Side-chain swaps in a nanobody against a hemerythrin-like protein

The target is a hemerythrin-like domain-containing protein from Actinomycetes: MSPESRARLVALGGELLAIHRGLRAQLARLREETDDYLAGGPRPRDLKAHCLAFCTALTSHHTGEDRGAFPALAARDPELRPLIAKMEEDHAMMSGLLQSLERVLDTLPEDPGEGDAARVRGELEGLSAIVESHFRFEERTITAALDALPPEAGGTEDLLGLPGPGKDGA

The starting binder is a nanobody (VHH) of 116 residues: QLQLVESGGGLVQAGGSLRLSCTASGSTGDAGWFRQGPGKEREFVAYITADDGQIYYADSVKGRFTISRDNAKNTLYLQMNSLKSEDTAVYYCAADSSRDPPGLVWGKGTRVTVSS

Structure prediction before any mutation:
Amino acid sequence: MSPESRARLVALGGELLAIHRGLRAQLARLREETDDYLAGGPRPRDLKAHCLAFCTALTSHHTGEDRGAFPALAARDPELRPLIAKMEEDHAMMSGLLQSLERVLDTLPEDPGEGDAARVRGELEGLSAIVESHFRFEERTITAALDALPPEAGGTEDLLGLPGPGKDGA
Amino acid sequence: QLQLVESGGGLVQAGGSLRLSCTASGSTGDAGWFRQGPGKEREFVAYITADDGQIYYADSVKGRFTISRDNAKNTLYLQMNSLKSEDTAVYYCAADSSRDPPGLVWGKGTRVTVSS
Repeated sequence: MSPESRARLVALGGELLAIHRGLRAQLARLREETDDYLAGGPRPRDLKAHCLAFCTALTSHHTGEDRGAFPALAARDPELRPLIAKMEEDHAMMSGLLQSLERVLDTLPEDPGEGDAARVRGELEGLSAIVESHFRFEERTITAALDALPPEAGGTEDLLGLPGPGKDGA
Repeated sequence: QLQLVESGGGLVQAGGSLRLSCTASGSTGDAGWFRQGPGKEREFVAYITADDGQIYYADSVKGRFTISRDNAKNTLYLQMNSLKSEDTAVYYCAADSSRDPPGLVWGKGTRVTVSS
């Protein structure tokens, strides 16, 4: 029985797509909340906390990729190395954009006004553009290669920094 | 592939003004400006959407910088007024490409140095 007959119970490419879908949804929610308030809707109750939670989740995902998925893919498929280096550059840029957003959040009161929401909204737009570009690049480039990683390379959280959506009922 | 060329960078005294241009080889979707200062990560400056023409600025430049575009010339502009030393950076144009690969395409950047 060859080592190649051992297969993963969970397809990591699908896990990447699911993680990205969750992060996209979280970011879209933040943009909508601030847009709704600026249009006369309800004051966002937990804007700072929700933005910080998103910053933490995105950072965890990218750190997991940098420590787990990317080294494993680069070791297995040397032709991916230039593409992975580009993804790591994107992560560095995103880190800078997250730091800029966090600086704005540090000045927010617990009960932010319309001016505060507008400041957050501007930072979210810059971040959103980069996040979407980066996610599309990863999804096109590494999903099949992730599926090919052997089980001993690690699970979803080890390689991608966030828990996957899990099985049915998880 | 979509190509972007920035121009207009240079040396300028604090308090001065400078206008950057970014010419695209074809039409673009959303587009914007980013910058990278010495020893810093690249950061957002300004962005304009294709669908509704909405304009967004980073907090650090709001009120001093103005983004605009001329779709007939495939050109994006950044008017920078009241420049400060912390605006010293390489400024990059980015635009969303509908071509493969999808996502933001980047120019090579133009240097802006603000002296006191």

The site lies on the target's helices. Binder F34 and W106 rest against target I130, with W106 and R42 also meeting target M93. Binder F44, Y47 and Y56 cover target R121, E125, G126 and A129. Binder D59 and D96 form salt bridges with target R119 and R136 respectively, and binder L104 sits on target S133. Numbering is sequential along each chain and follows no antibody scheme.

Every structure and outcome here is computed, and none has been confirmed by experiment.

Step 1 applies Y47F and L104V to the starting design. Y47 lies against target E125 and A129, while L104 touches target S133 and makes a backbone hydrogen bond with it. The variant is predicted to bind far worse. It has no reliable placement on the target, so its contacts cannot be read. Either the lost hydroxyl or the shorter reach of valine could be responsible.

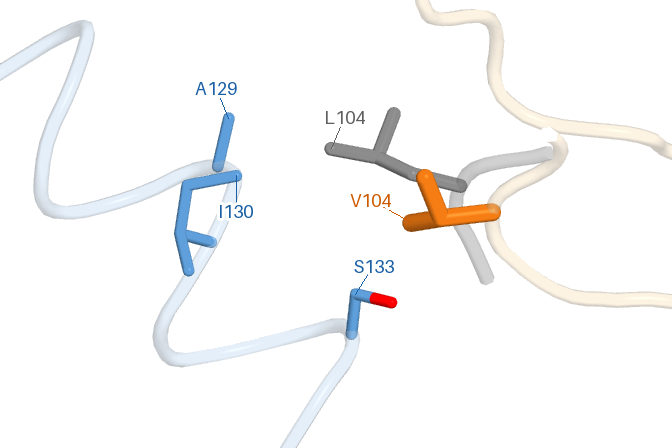
L104V on the earlier design's pose near target A129, I130 and S133, with the old side chain gray, the new one orange and target residues blue. Here and below, any dashes link polar atoms that lie close in one sampled model; some don't hold up in repeat predictions, and the text doesn't count them.

Step 2 returns to the starting design with D52N and Q54R. Neither original residue keeps a steady contact with the target. Together the swaps are predicted to improve binding greatly. R54 forms a salt bridge with target D35, while N52 remains out of contact. The new charge pair is the likeliest reason, although removing the negative charge at 52 may also help. Both swaps are carried forward in the best design so far.

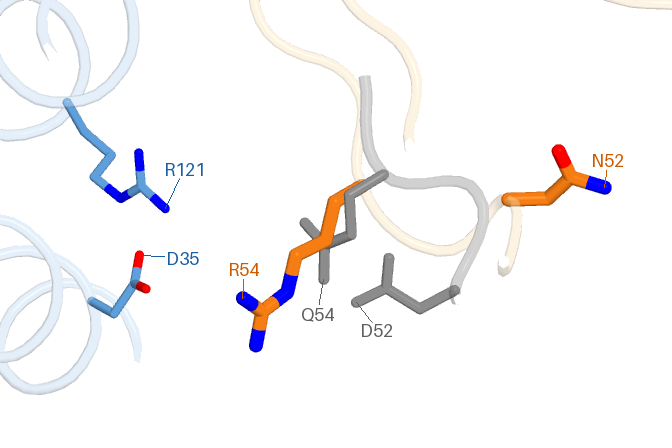
Q54R and D52N, with target D35 and R121.

Step 3 tries Y56Q and P101Q. In the best design so far, Y56 hydrogen-bonds to target R121 and lies across R121, G122 and E125, while P101 rests on target R140. Predicted binding is much worse. The nanobody adopts a different pose, where Q56 hydrogen-bonds to target E89 and D90 and touches M93, and Q101 has no lasting partner. These new polar contacts apparently cannot replace the arrangement built around the broad tyrosine ring.

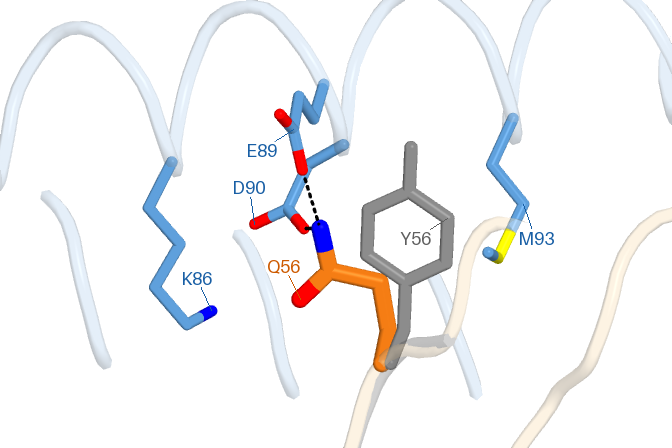
Y56Q, with the old binder laid onto the new pose beside target K86, E89, D90 and M93.

Step 4 pairs Y56H with L104H. Y56 covers the target from R121 to E125, and L104 now touches target A129 as well as S133. The pair is predicted to impair binding severely, and no trustworthy pose emerges. Histidine is shorter than tyrosine and more polar than leucine, so packing may suffer at both places.

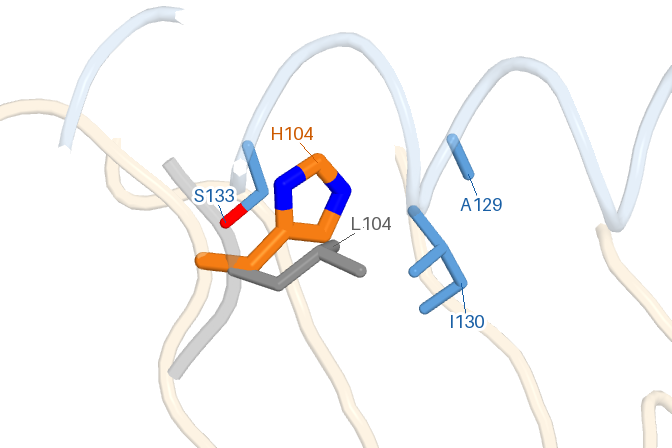
L104H on the earlier design's pose, with target A129, I130 and S133.

In step 5 the swaps are P102S and L104Q. P102 leans on target R136, close to where L104 meets target A129 and S133. This variant is predicted to bind far worse, and its position on the target is uncertain. Two nonpolar side chains become polar and the loop loses a proline's stiffness, either of which could loosen its fit against the helix.

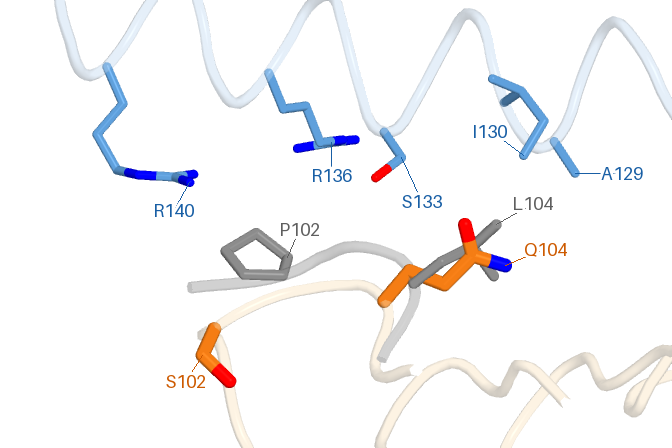
L104Q and P102S on the earlier design's pose, with target A129, I130, S133, R136 and R140.

Step 6 replaces neighbouring prolines through P101D and P102Q. They rest on target R140 and R136 respectively. The prediction is for much worse binding. D101 only grazes target R140, forming no salt bridge despite the opposite charges, and Q102 just brushes target K86 and F137. Farther away, binder E41 leaves target A92, binder D59 leaves target V104, and binder Y56 loses its hydrogen bond to target R121. The prolines may hold a loop shape that helps seat the rest of the nanobody.

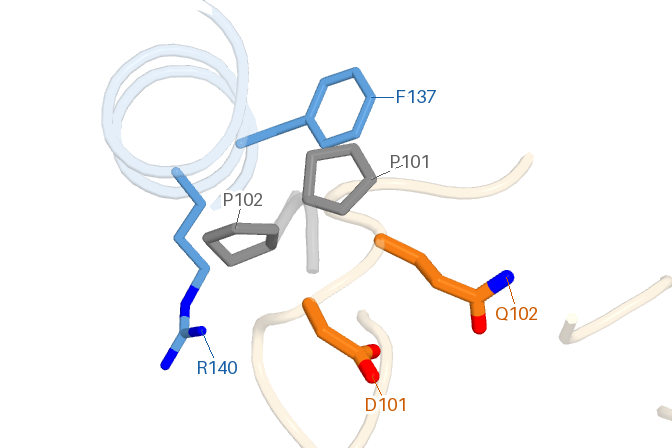
P102Q and P101D, with the old binder laid onto the new pose near target F137 and R140.

Step 7 combines Y47A and P102Q, changing the ring that covers target E125 and A129 and the proline beside target R136. Binding is predicted to be strongly impaired. A47 hardly reaches target E125, Q102 makes only glancing contact with target R140, and binder D59 comes away from target V104. Alanine probably leaves empty space where the ring was, though its effect cannot be separated from that of losing the proline.

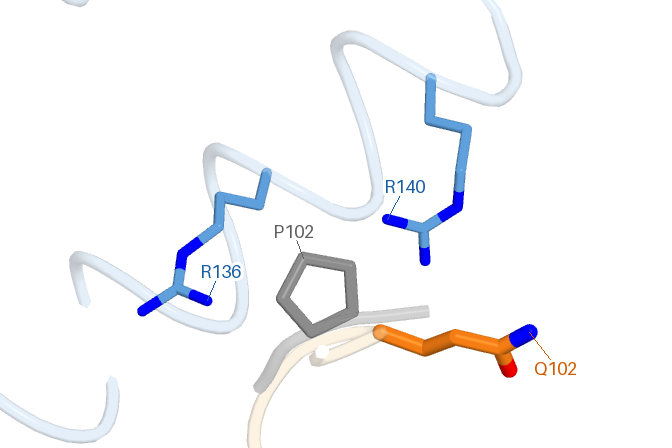
P102Q, with target R136 and R140.

Step 8 makes Y47H and Y56I. Both tyrosines touch target E125, with Y47 extending to target A129 and Y56 to target R121 and G122. The result is predicted to bind far worse than the best design so far. In a shifted pose, H47 keeps only target A129 and I56 only target E125. Binder E41 also loses its packing against target A92, as does binder D59 against target V104 and R119. The smaller side chains seem to cover this helix poorly, and isoleucine has no hydroxyl to offer target R121.

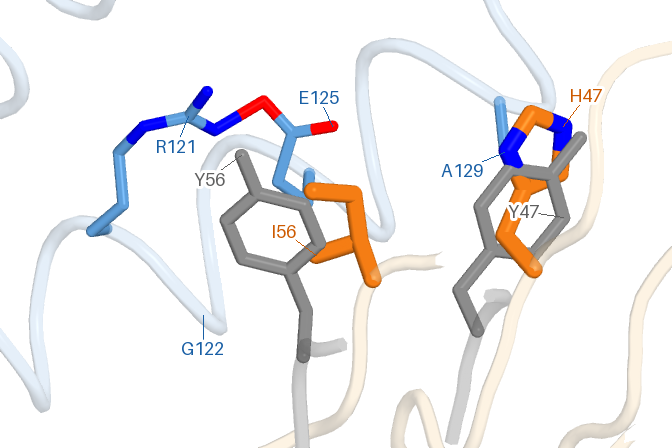
Y56I and Y47H, with target R121, G122, E125 and A129.

Y56N and P101W make up step 9. The tyrosine is hydrogen-bonded to target R121, and the proline sits against target R140. These swaps are predicted to impair binding heavily. There is no dependable pose to explain why, but asparagine lacks the reach and flat surface of tyrosine, and tryptophan may be too bulky for the proline's place.

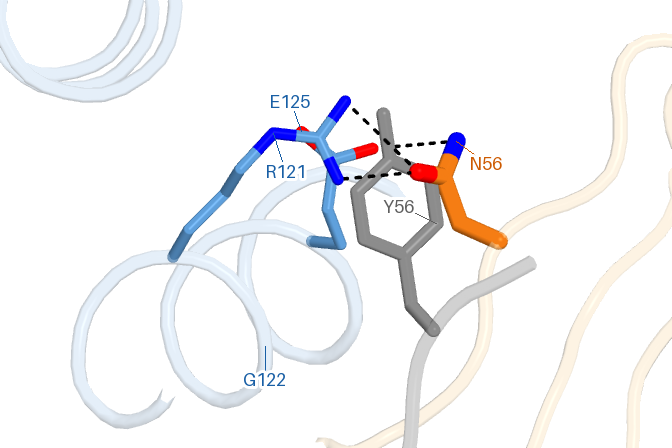
Y56N, with target R121, G122 and E125.

Step 10 introduces aromatic rings with P101Y and L104F, where P101 meets target R140 and L104 meets target A129 and S133. Much worse binding is predicted, and the nanobody finds no well-defined placement. Phenylalanine keeps position 104 hydrophobic, so the trouble may lie in the shape of the rings or in the loss of the proline.

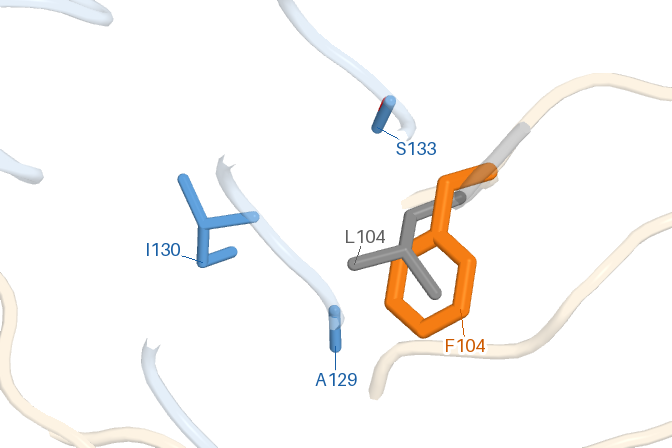
L104F on the earlier design's pose, with target A129, I130 and S133.

Step 11 tests D30N and P102A. D30 sits near the like charge of target E125, and P102 touches target R136. The variant is predicted to bind worse. It takes a different pose, with A102 against target R119 and N30 lacking any steady contact. Neutralizing D30 should ease the repulsion, but any such benefit appears to be outweighed, perhaps by a more flexible loop at 102.

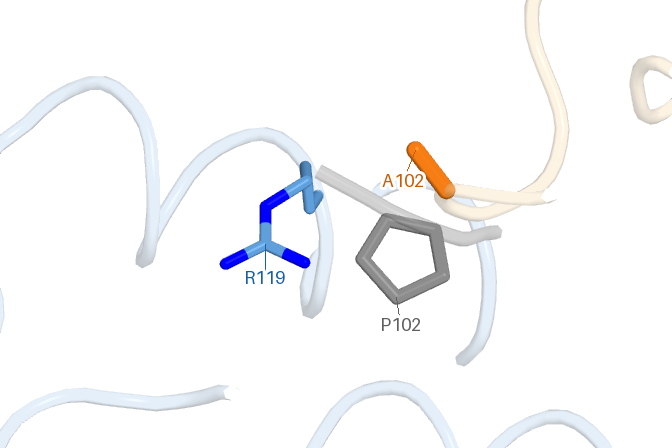
P102A, with the old binder laid onto the new pose beside target R119.

Step 12 brings R54Y and G103H. R54 holds the salt bridge to target D35, while G103 lightly brushes target S133. Predicted binding is far worse, with no pose firm enough to inspect. Tyrosine cannot supply the positive charge for the bridge, and histidine may crowd a spot where glycine has no side chain at all.

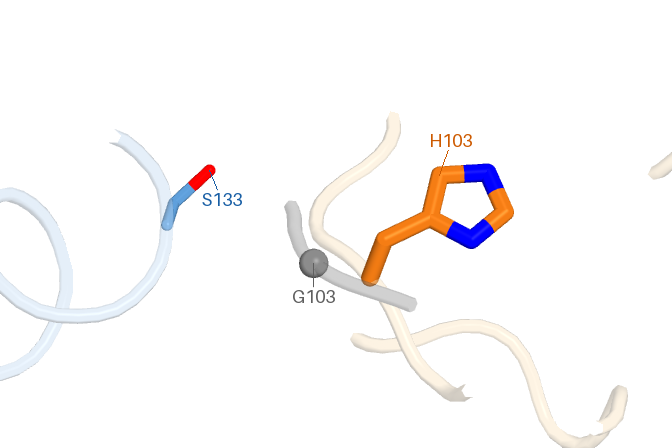
G103H on the earlier design's pose, with target S133.

In step 13, Y47F accompanies L104R. Y47 contacts target E125 and A129, and L104 contacts target A129 and S133. The combination is predicted to impair binding greatly. The pose shifts, leaving F47 on target A129, while R104 forms a salt bridge with target D90 and a hydrogen bond with S133. Binder D30 gains a salt bridge to target R136, and binder F34 and Y56 pick up target M93 and A129 respectively. However, the links from binder R54 to target D35, binder Y56 to target R121 and binder E41 to target A92 break. The contacts gained seem to be worth less than those they displace.

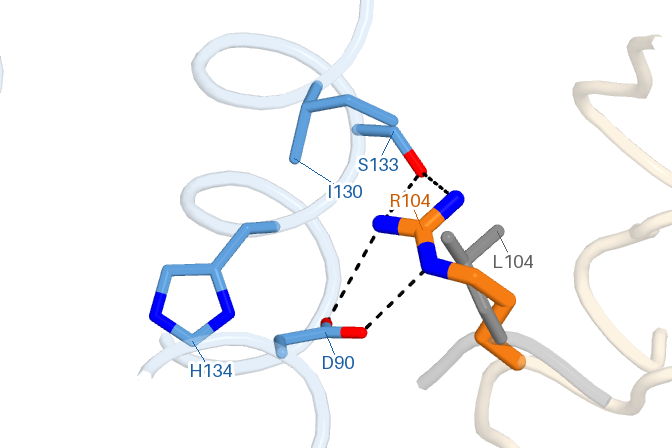
L104R, with the old binder laid onto the new pose near target D90, I130, S133 and H134.

Step 14 tries D96L and L104Y. In the best design so far D96 has no steady partner, while L104 lies on target A129 and S133. Predicted binding is essentially unchanged, and the swaps are not kept. The pose is different: Y104 lies against target L97 and E123, with a backbone hydrogen bond to E123, and L96 skims target S100 and R103. This looks like an alternative fit of similar quality, so it says little about whether tyrosine suits the original spot.

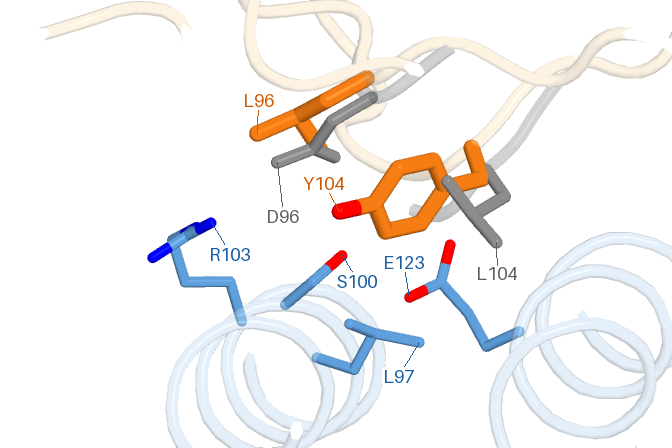
L104Y and D96L, with the old binder laid onto the new pose near target L97, S100, R103 and E123.

Step 15 makes S98E and P102A. S98 has no persistent contact, and P102 rests on target R136. The swaps are predicted to impair binding. E98 finds no partner either, and A102 only grazes target S133 and R140. Losing the proline's packing or rigidity is a plausible cause, in line with the other swaps at 102, although none of them is tested alone.

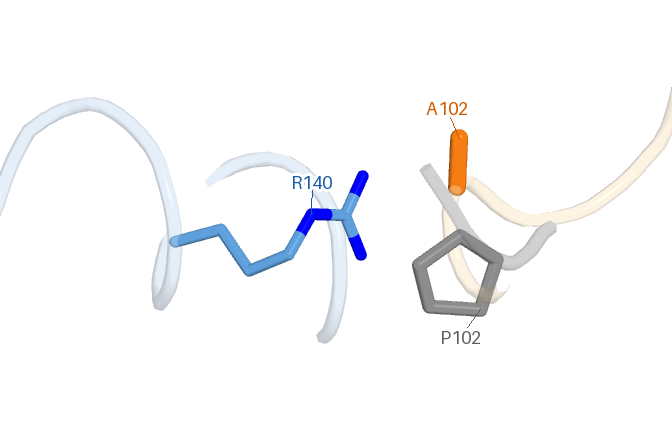
P102A, with the old binder laid onto the new pose beside target R140.

Step 16 combines R54Q and Y56N, at the residues that bridge to target D35 and hydrogen-bond to target R121. This design is predicted to bind much worse. Q54 falls out of steady contact, N56 scarcely reaches target E125, and the pose shifts. Binder E41 leaves target A92, and binder D59 loses both target V104 and its salt bridge with target R119. R54 and Y56 therefore seem to help hold the wider interface in register.

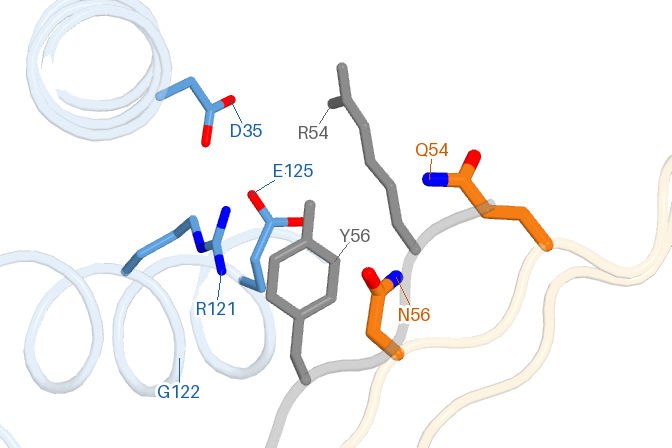
Y56N and R54Q, with target D35, R121, G122 and E125.

Step 17 applies Y47R and I55T. Y47 lies against target E125 and A129, while I55 has no steady contact. The variant is predicted to bind better, and both swaps are kept. R47 retains the packing on both target residues and adds a salt bridge with E125, whereas T55 stays out of contact. Binder Y56 no longer touches target G122, and binder L104 gives up its backbone hydrogen bond to target S133. Arginine probably suits the spot because its long chain covers the same surface as tyrosine while its charge complements the glutamate, though an indirect contribution from T55 remains possible.

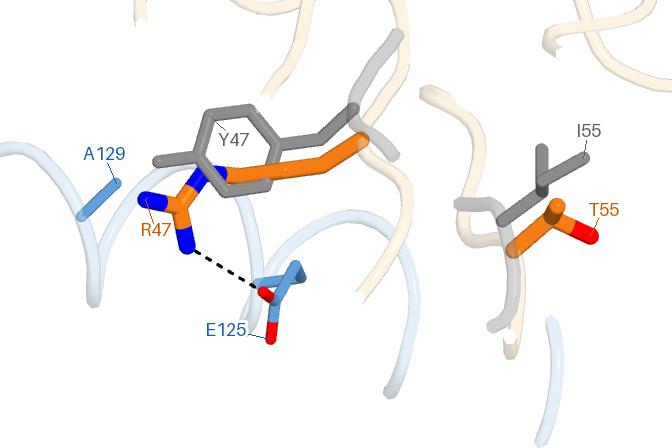
Y47R and I55T, with target E125 and A129.

The best design overall comes from step 17. It carries Y47R, D52N, Q54R and I55T, has a confidently modelled interface, and is predicted to bind far better than the start.

Its sequence is: QLQLVESGGGLVQAGGSLRLSCTASGSTGDAGWFRQGPGKEREFVARITADNGRTYYADSVKGRFTISRDNAKNTLYLQMNSLKSEDTAVYYCAADSSRDPPGLVWGKGTRVTVSS

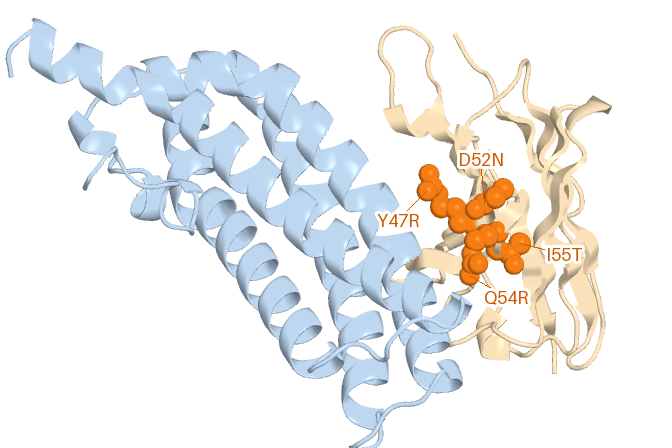
The whole final complex, with the target pale blue, the binder pale orange and the side chains that differ from the start as orange spheres.

For this target, the predictions favor long, positively charged side chains at binder positions 47 and 54, facing the acidic surface around target E125 and D35. Each arginine arrives with a second swap, so its individual credit is an inference. The bridge from R54 is also not among the final design's steady contacts, where binder Y56 hydrogen-bonds to target D35 as well as R121. Position 56 is best left as tyrosine, which offers both a ring for packing and a hydroxyl at its tip.

The favored designs keep aromatic binder F34 and W106 on target I130, F44 over target G126, and L104 against target S133. Binder D59 supplies an acid for target R119, and binder E41 and R42 lie on target A92 and M93. Apart from L104, these positions are never varied, so their importance rests on the modelled contacts alone.

The predictions argue against smaller side chains at binder 47 and 56, and against replacing the prolines at 101 and 102, which may shape the loop even though they make no steady contact in the final complex. No variant that replaces L104 is predicted to bind better. Added polar contacts are favored when they fit the existing pose, and bring no predicted gain when the nanobody has to move to make them.